# Shaping a nanobody against ribonuclease VapC

The starting design is a nanobody modelled against a mostly helical surface of ribonuclease VapC from Bacteroidota.

Target: MICLDTSVFIDYFRKKNKERTLLFQLADQRKTFLTTSITKFEVLRGATKAQQFFWETIFGRIEVLPFDDESANIAADIFQKLKSQNKLIGIPDLLIASVAIQHQLPLATLNTREFEKVNDLKLYSN

Starting binder: QVQLQESGGGLVQPGGSLRLSCAASGSTSSINLMGWYRQAPGKQRELVAAIDYGDIAAYADSVKGRFTISRDNAKNTVYLQMNSLKPEDTAVYYCTAAQYDARYDYWGQGTQVTVSS

Backbone model:
Amino acid sequence: MICLDTSVFIDYFRKKNKERTLLFQLADQRKTFLTTSITKFEVLRGATKAQQFFWETIFGRIEVLPFDDESANIAADIFQKLKSQNKLIGIPDLLIASVAIQHQLPLATLNTREFEKVNDLKLYSN
Amino acid sequence: QVQLQESGGGLVQPGGSLRLSCAASGSTSSINLMGWYRQAPGKQRELVAAIDYGDIAAYADSVKGRFTISRDNAKNTVYLQMNSLKPEDTAVYYCTAAQYDARYDYWGQGTQVTVSS
């Protein structure tokens, strides 16, 4: 099972050649997907009504993991570690990482540079 | 600009079928999603089906299993096959298209579908 971040969904939507997207390649390999409620928010906040209708169908077909109390504890720990190392990342990415770590899931992302800073996070490698 | 031209509406008895077509023309290269709204008198518009360039289809619960959306990417055309039609499907059906840059949805002029005994 693989957790998908926001960049994977946006990459799929923006490219006309869907076969070159990470999402398509992972689906072609028969991988099982999950995502986070943070990613769902990020995708939907920029969508038109037709696009939201499409995305709600997609998010209905994959498990969307909530950001909850345990995620919050993990996010705070990651924040303190990164702050002490002067390696802070954006808050949405931090919250996504906390959910993936909570569920012991590898994260698939096109933004590996930011997520590599989170030591406890496993990144899915192609 | 994108222009959308619908066809295929009409009058049909309950349980009957219709097939709607919508051809897109103009600046079509960035269209990533096409679909169908409908609007019954005195009601808000609702999306009934959408399909992306990768053939992933979305349906409203009220039409799922009865309606099928498809597209011909070479012709920039979307089709809506409507089977087992019910009186509550009576509405003006509008084709819609969205571009990947998320500016706004384009609309057709609409085609009337009437399901009546």
């Amino acid at each position: 099972m693989i957790c998908l971040d926001t960049s994977v969904f946006i990459d799929y939507f923006r490219k006309k050649n869907k076969e070159r997207t990470l999402l398509f390649q992972l689906a072609d390999q028969r991988k099982t997907f999950l995502t986070t409620s943070i990613t769902k928010f990020e995708v939907l906040r920029g969508a038109t009504k037709a696009q939201q209708f499409f995305w709600e169908t997609i998010f209905g077909r994959i498990e969307v993991l909530p950001f909850d109390d345990e995620s919050a504890n993990i996010a705070a720990d990651i924040f303190q570690k990164l702050k002490s190392q002067n390696k802070l990342i954006g808050i949405p990415d931090l919250l996504i990482a906390s959910v993936a770590i909570q569920h012991q899931l590898p994260l698939a992302t096109l933004n590996t540079r930011e997520f590599e800073k989170v030591n406890d996070l496993k990144l899915y490698s192609n | 600009q994108v222009q959308l031209q619908e066809s295929g509406g009409g009058l049909v008895q309950p349980g009957g079928s219709l097939r709607l077509s919508c051809a897109a023309s103009g600046s079509t290269s960035s269209i990533n999603l096409m679909g169908w709204y409908r609007q019954a008198p005195g009601k808000q518009r609702e999306l009934v089906a959408a399909i992306d360039y990768g053939d992933i289809a979305a349906y409203a619960d009220s039409v799922k299993g009865r309606f099928t959306i498809s597209r011909d990417n070479a012709k920039n055309t979307v089709y809506l096959q409507m089977n087992s039609l019910k009186p509550e499907d009576t509405a003006v059906y509008y084709c819609t298209a969205a571009q990947y840059d998320a500016r706004y949805d384009y609309w057709g002029q609409g085609t009337q579908v009437t399901v009546s005994s």

Binder Leu33 in CDR1 and Ile56 in CDR2 rest against target Phe54, while binder Leu47, Ala50 and Ala58 cover target Phe53. Around this hydrophobic patch, binder Asp52 hydrogen-bonds to target Tyr12, and CDR3 reaches target Phe13, Arg14, Thr48 and Gln51.

All structures and binding effects here come from calculation rather than experiment. Numbering is sequential along each chain, not an antibody scheme, and residues belong to the binder unless marked as the target's. Each mutant is compared with the template, the best design so far.

## Mutant 1

With asparagine in place of Tyr53 and glutamine in place of Asp105, predicted binding is much weaker. In the template, Tyr53 lies against target Lys16, and Asp105 hydrogen-bonds to target Thr48 and the backbone of target Ala50. The mutant cannot be placed reliably, and either substitution could be responsible.

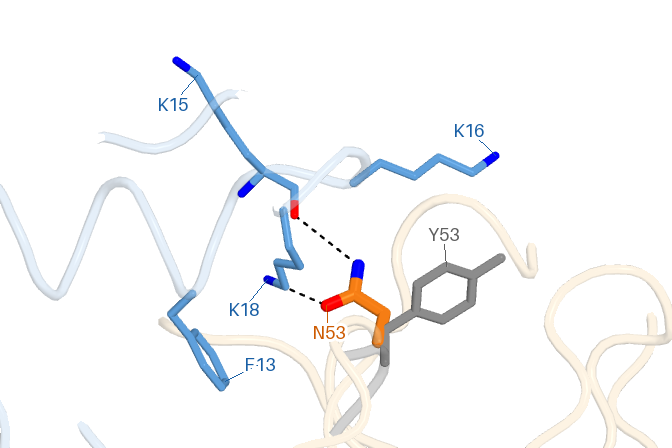
Asparagine (orange) in place of Tyr53 (gray), with target Phe13, Lys15, Lys16 and Lys18 (blue). In every panel, a dashed line is a polar contact in that particular model; only those that persist from model to model count as bonds in the text.

## Mutant 2

Glutamate in place of Ala57, asparagine in place of Ala102 and tyrosine in place of Asp105 give a large predicted loss. No dependable pose emerges. A bulky ring may be unable to reproduce the compact aspartate's hydrogen bonds, although the other substitutions could contribute.

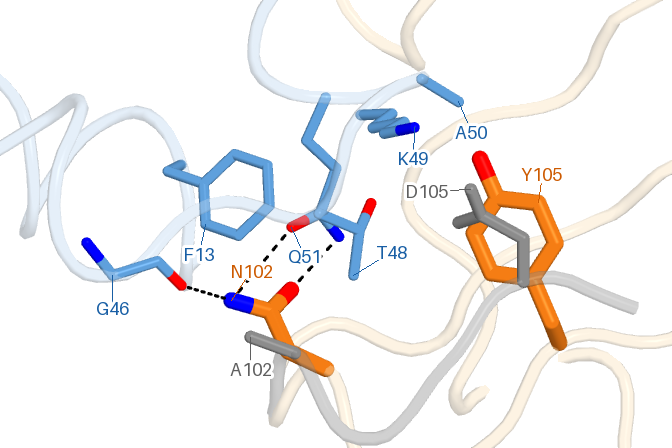
Tyrosine at 105 and asparagine at 102, with target Thr48, Lys49, Ala50 and Gln51.

## Mutant 3

With glycine in place of Arg103, predicted binding is improved. This CDR3 arginine has no consistent target partner, and glycine only grazes target Thr48. Elsewhere, Ile31 gains a backbone hydrogen bond to target Lys16. The benefit may be indirect, perhaps through greater freedom in the loop. Gly103 enters the template.

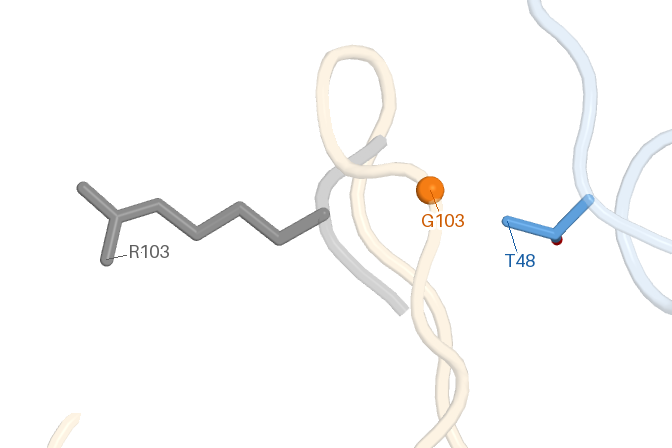
Glycine in place of Arg103, with target Thr48.

## Mutant 4

Valine in place of both Leu33 and Ile56, with arginine in place of Asp105, sharply reduces predicted binding. The pose becomes uncertain. Both valines shorten side chains that meet target Phe54, while arginine reverses the charge beside target Thr48, so looser packing and lost hydrogen bonds are both plausible causes.

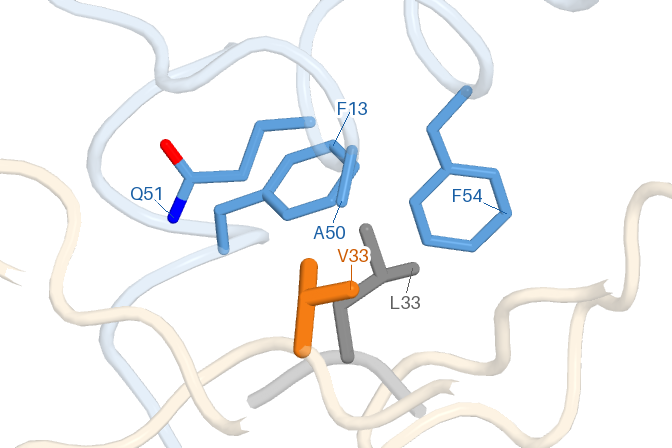
Valine in place of Leu33, with target Phe13, Ala50, Gln51 and Phe54.

## Mutant 5

Alanine in place of both Asn32 and Tyr100 brings a predicted gain. Ala32 still touches target Phe13 but gives up the hydrogen bond to its backbone. Ala100 keeps target Phe13 and Arg14 while losing target Ile10.

Elsewhere, Asp101 gains a salt bridge with target Arg14, and Tyr53 a hydrogen bond to target Lys16. Ile31 loses its bond to that lysine, and Leu33 its packing against target Gln51. Smaller side chains may let the loops settle more favorably, though neither substitution can be credited alone. Both are carried forward.

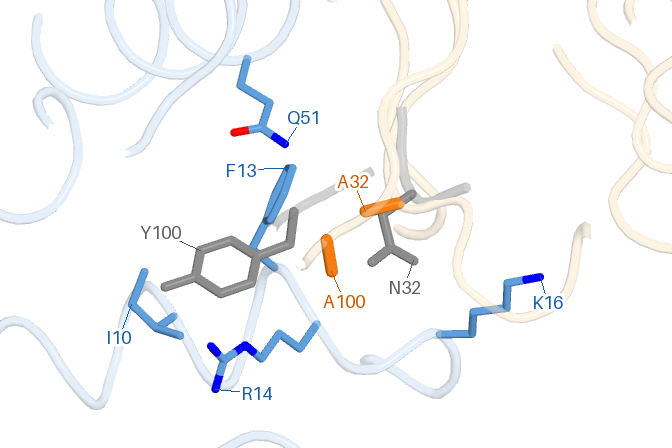
Alanines at 32 and 100, with target Ile10, Phe13, Arg14 and Lys16.

## Mutant 6

With tyrosine in place of both Leu33 and Ala58, and glycine in place of Tyr59, predicted binding is far weaker. The model finds no convincing placement. Leu33 already fits against target Phe13 and Phe54, and Ala58 against target Phe53 and Thr57, so added rings may crowd this patch.

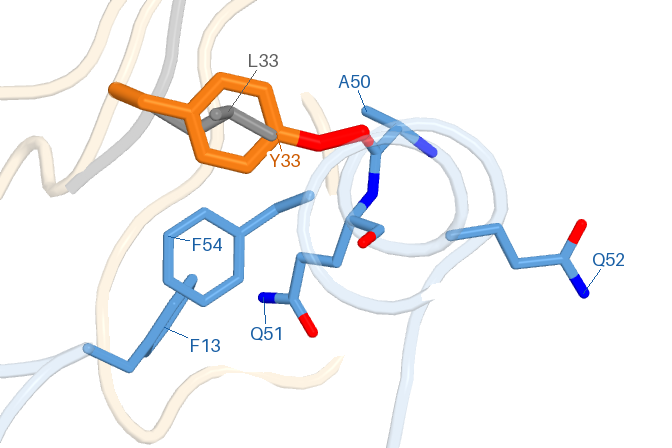
Tyrosine in place of Leu33, with target Phe13, Ala50, Gln51 and Phe54.

## Mutant 7

Lysine in place of Ala102 leaves predicted binding essentially unchanged. Either side chain merely brushes target Thr48 and Gln51, suggesting that this CDR3 position has room for a charge but offers it no partner. The template keeps alanine.

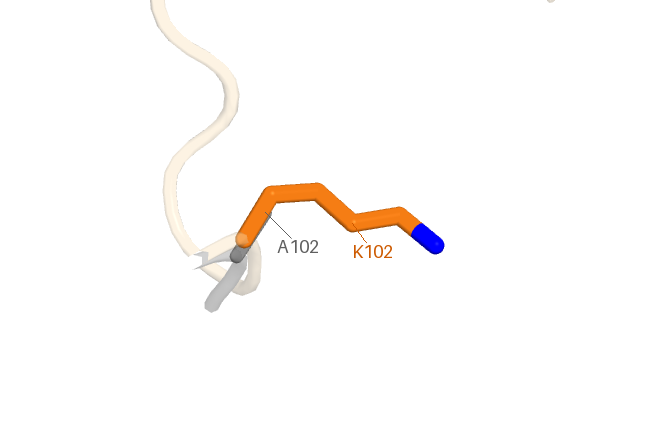
Lysine in place of Ala102, with no target residue near enough to show.

## Mutant 8

Glutamate in place of Ile31 and leucine in place of Asp52 greatly reduce predicted binding. Ile31 is peripheral, whereas Asp52 makes a hydrogen bond to target Tyr12 that a leucine side chain cannot supply. That may explain the result, but the mutant's own contacts are uncertain.

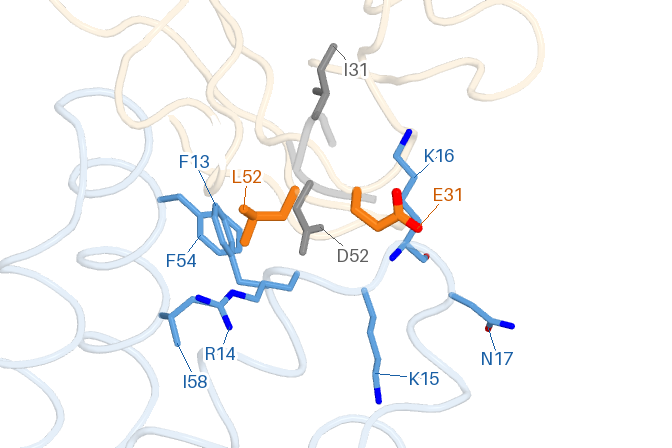
Leucine at 52 and glutamate at 31, overlaid on the template's pose, with target Phe13, Lys16, Phe54 and Ile58.

## Mutant 9

Phenylalanine in place of Leu33, asparagine in place of Asp52 and glycine in place of Tyr59 produce a large predicted loss. With no trustworthy pose, the candidates remain open: crowding near target Phe54, an altered hydrogen bond to target Tyr12, or a floppier CDR2.

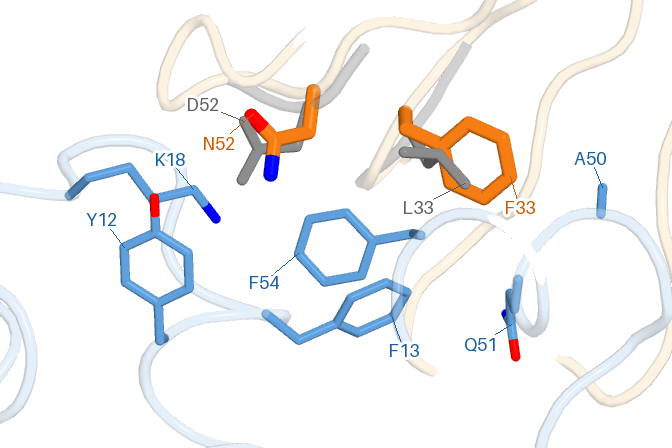
Phenylalanine at 33 and asparagine at 52, with target Tyr12, Phe13 and Phe54.

## Mutant 10

With proline in place of Ala57, predicted binding is about the same. Like alanine, proline only skims target Thr57 and Arg61. Hydrogen bonds to target Lys16 from Tyr53 and the Thr28 backbone disappear, which suggests they contribute little. The template stands.

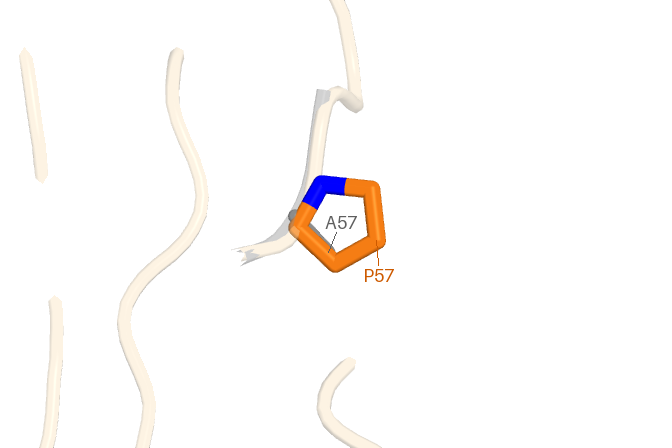
Proline in place of Ala57, with no target residue close enough to draw.

## Mutant 11

Tyrosine in place of Gly54 makes predicted binding much weaker. This CDR2 glycine lightly touches target Tyr12 and Lys18, and without it the pose is unresolved. The loop may need a backbone shape that favors glycine, or may lack room for a ring.

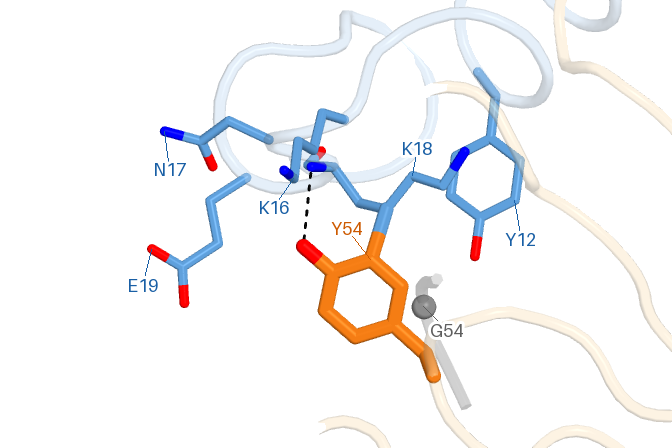
Tyrosine in place of Gly54, with target Tyr12, Lys16 and Lys18.

## Mutant 12

With isoleucine in place of Thr28, leucine in place of Tyr53 and proline in place of Asp101, predicted binding is greatly reduced. The complex is poorly defined. Proline cannot keep the salt bridge to target Arg14 and may distort CDR3, while leucine removes the ring beside target Lys16.

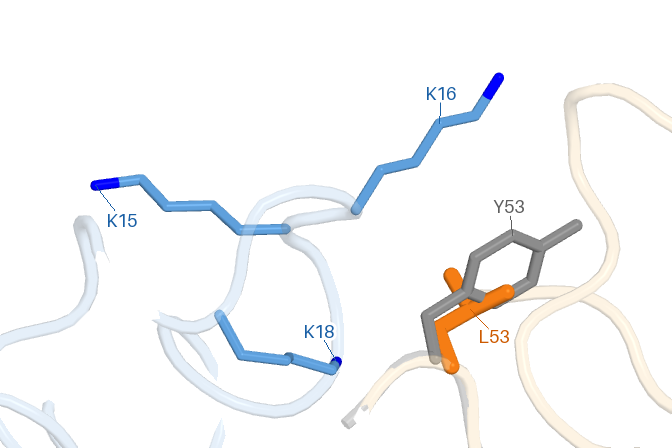
Leucine in place of Tyr53, with target Lys15, Lys16 and Lys18.

## Mutant 13

Glutamine in place of Ile31, tyrosine in place of Ala32 and valine in place of Tyr53 cause a steep predicted loss. No clear binding mode remains. Tyrosine may be too large beside target Phe13, and valine too short to lie along target Lys16.

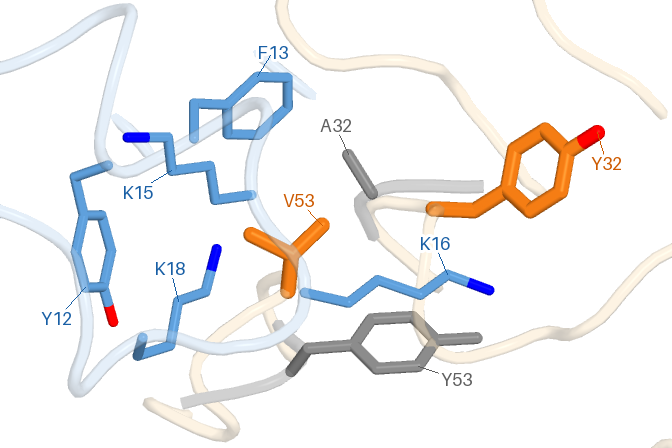
Valine at 53 and tyrosine at 32, overlaid on the template's pose, with target Tyr12, Phe13 and Lys16.

## Mutant 14

With leucine in place of Ala100, predicted binding is far weaker. Leucine retains contact with target Arg14 but loses target Phe13. Leu33 regains target Gln51, while Thr28 and Tyr53 lose their hydrogen bonds to target Lys16. Those bonds also vanish in mutant 10 at little cost, so a poor fit of the branched side chain beside target Phe13 is the likelier cause.

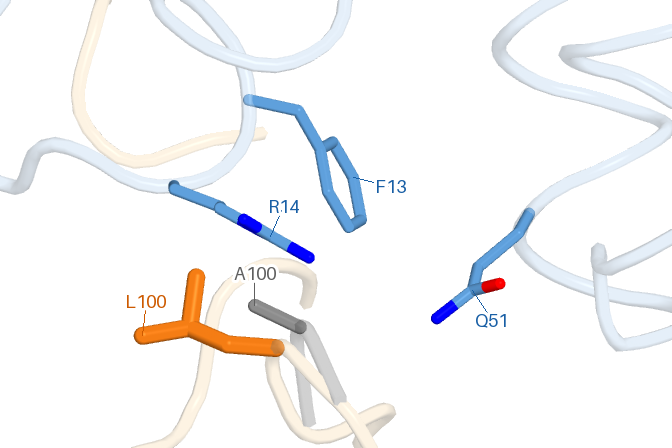
Leucine in place of Ala100, with target Phe13, Arg14 and Gln51.

## Mutant 15

Phenylalanine in place of Leu33, lysine in place of Tyr59 and leucine in place of Ala98 severely reduce predicted binding. The binder's placement becomes doubtful. Ala98 already meets target Gln51 and Leu33 the target's aromatic patch, so enlarging them may hold the surfaces apart.

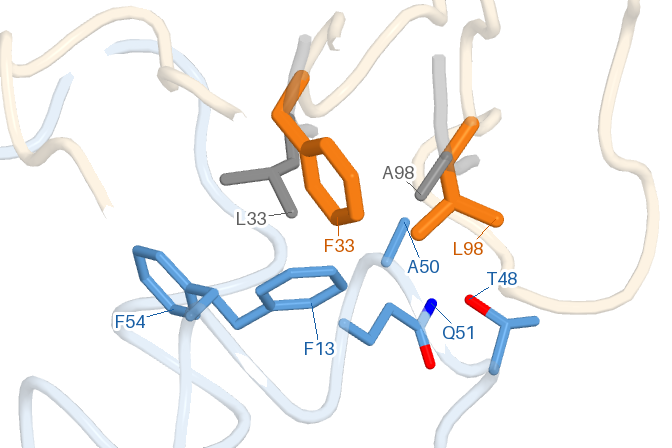
Phenylalanine at 33 and leucine at 98, with target Phe13, Gln51 and Phe54.

## Mutant 16

With glycine in place of Asp55, proline in place of Ala57 and glutamate in place of Gln99, predicted binding is stronger. Pro57 forms a backbone hydrogen bond to target Arg61, Glu99 preserves the backbone bond to target Gln51, and position 55 still has no steady partner. Leu33 recovers its packing against target Gln51, while Thr28 and Tyr53 lose their hydrogen bonds to target Lys16.

Proline alone is neutral in mutant 10, so the gain probably depends on the other substitutions or on the combination. All three join the template.

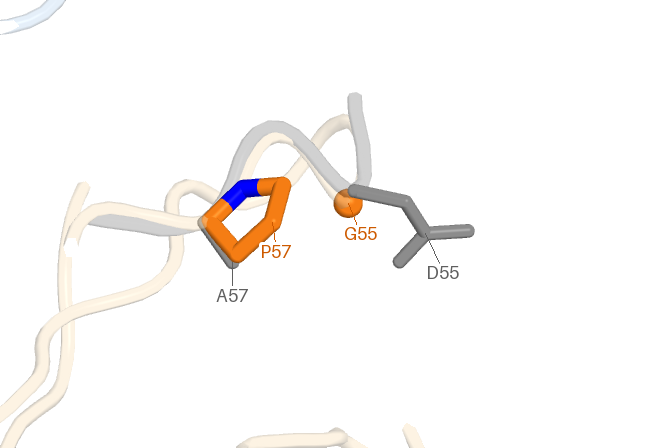
Proline at 57 and glycine at 55, with no target residue near enough to appear.

## Mutant 17

Glycine in place of Ser29 and aspartate in place of binder Ala50 give a large predicted loss. No reliable pose is found. The alanine sits against target Phe53, where burying a carboxylate is probably costly. Glycine may also loosen the backbone that bonds to target Lys16.

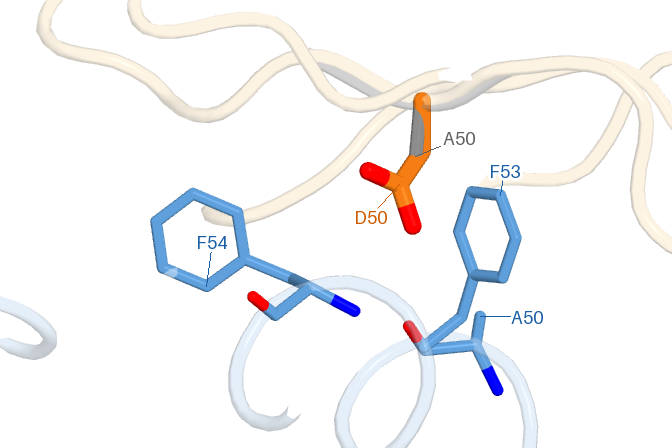
Aspartate in place of binder Ala50, overlaid on the template's pose, with target Ala50, Phe53 and Phe54.

## What the target asks of a binder

The best design is mutant 16, which carries Ala32, Gly55, Pro57, Glu99, Ala100 and Gly103. Its predicted binding is much stronger than the starting design's, and its interface is modelled with confidence.

Final binder: QVQLQESGGGLVQPGGSLRLSCAASGSTSSIALMGWYRQAPGKQRELVAAIDYGGIPAYADSVKGRFTISRDNAKNTVYLQMNSLKPEDTAVYYCTAAEADAGYDYWGQGTQVTVSS

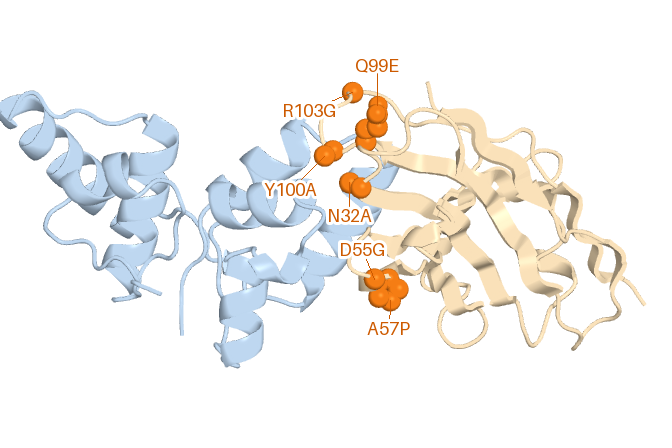
The final complex, with the target pale blue, the binder pale orange and the substituted side chains as orange spheres.

The predictions favor modest aliphatic side chains against the target's aromatic rings: Leu33 and Ile56 on target Phe54, Leu47 with alanines at 50, 58 and 60 on target Phe53, and alanines at 32 and 100 on target Phe13. Around them, aspartates at 52, 101 and 105 pair with target Tyr12, Arg14 and Thr48, respectively, and Tyr53 lies along target Lys16. Backbone hydrogen bonds from positions 29, 57 and 99 complete the rim, and glycine is preferred at 54 and 103.

The clearest things to avoid are tyrosine at 54 and leucine at 100, each tested alone. Combined substitutions argue less directly against resizing Leu33, replacing Tyr53 or the interface aspartates, and adding bulk or charge over the aromatic patch.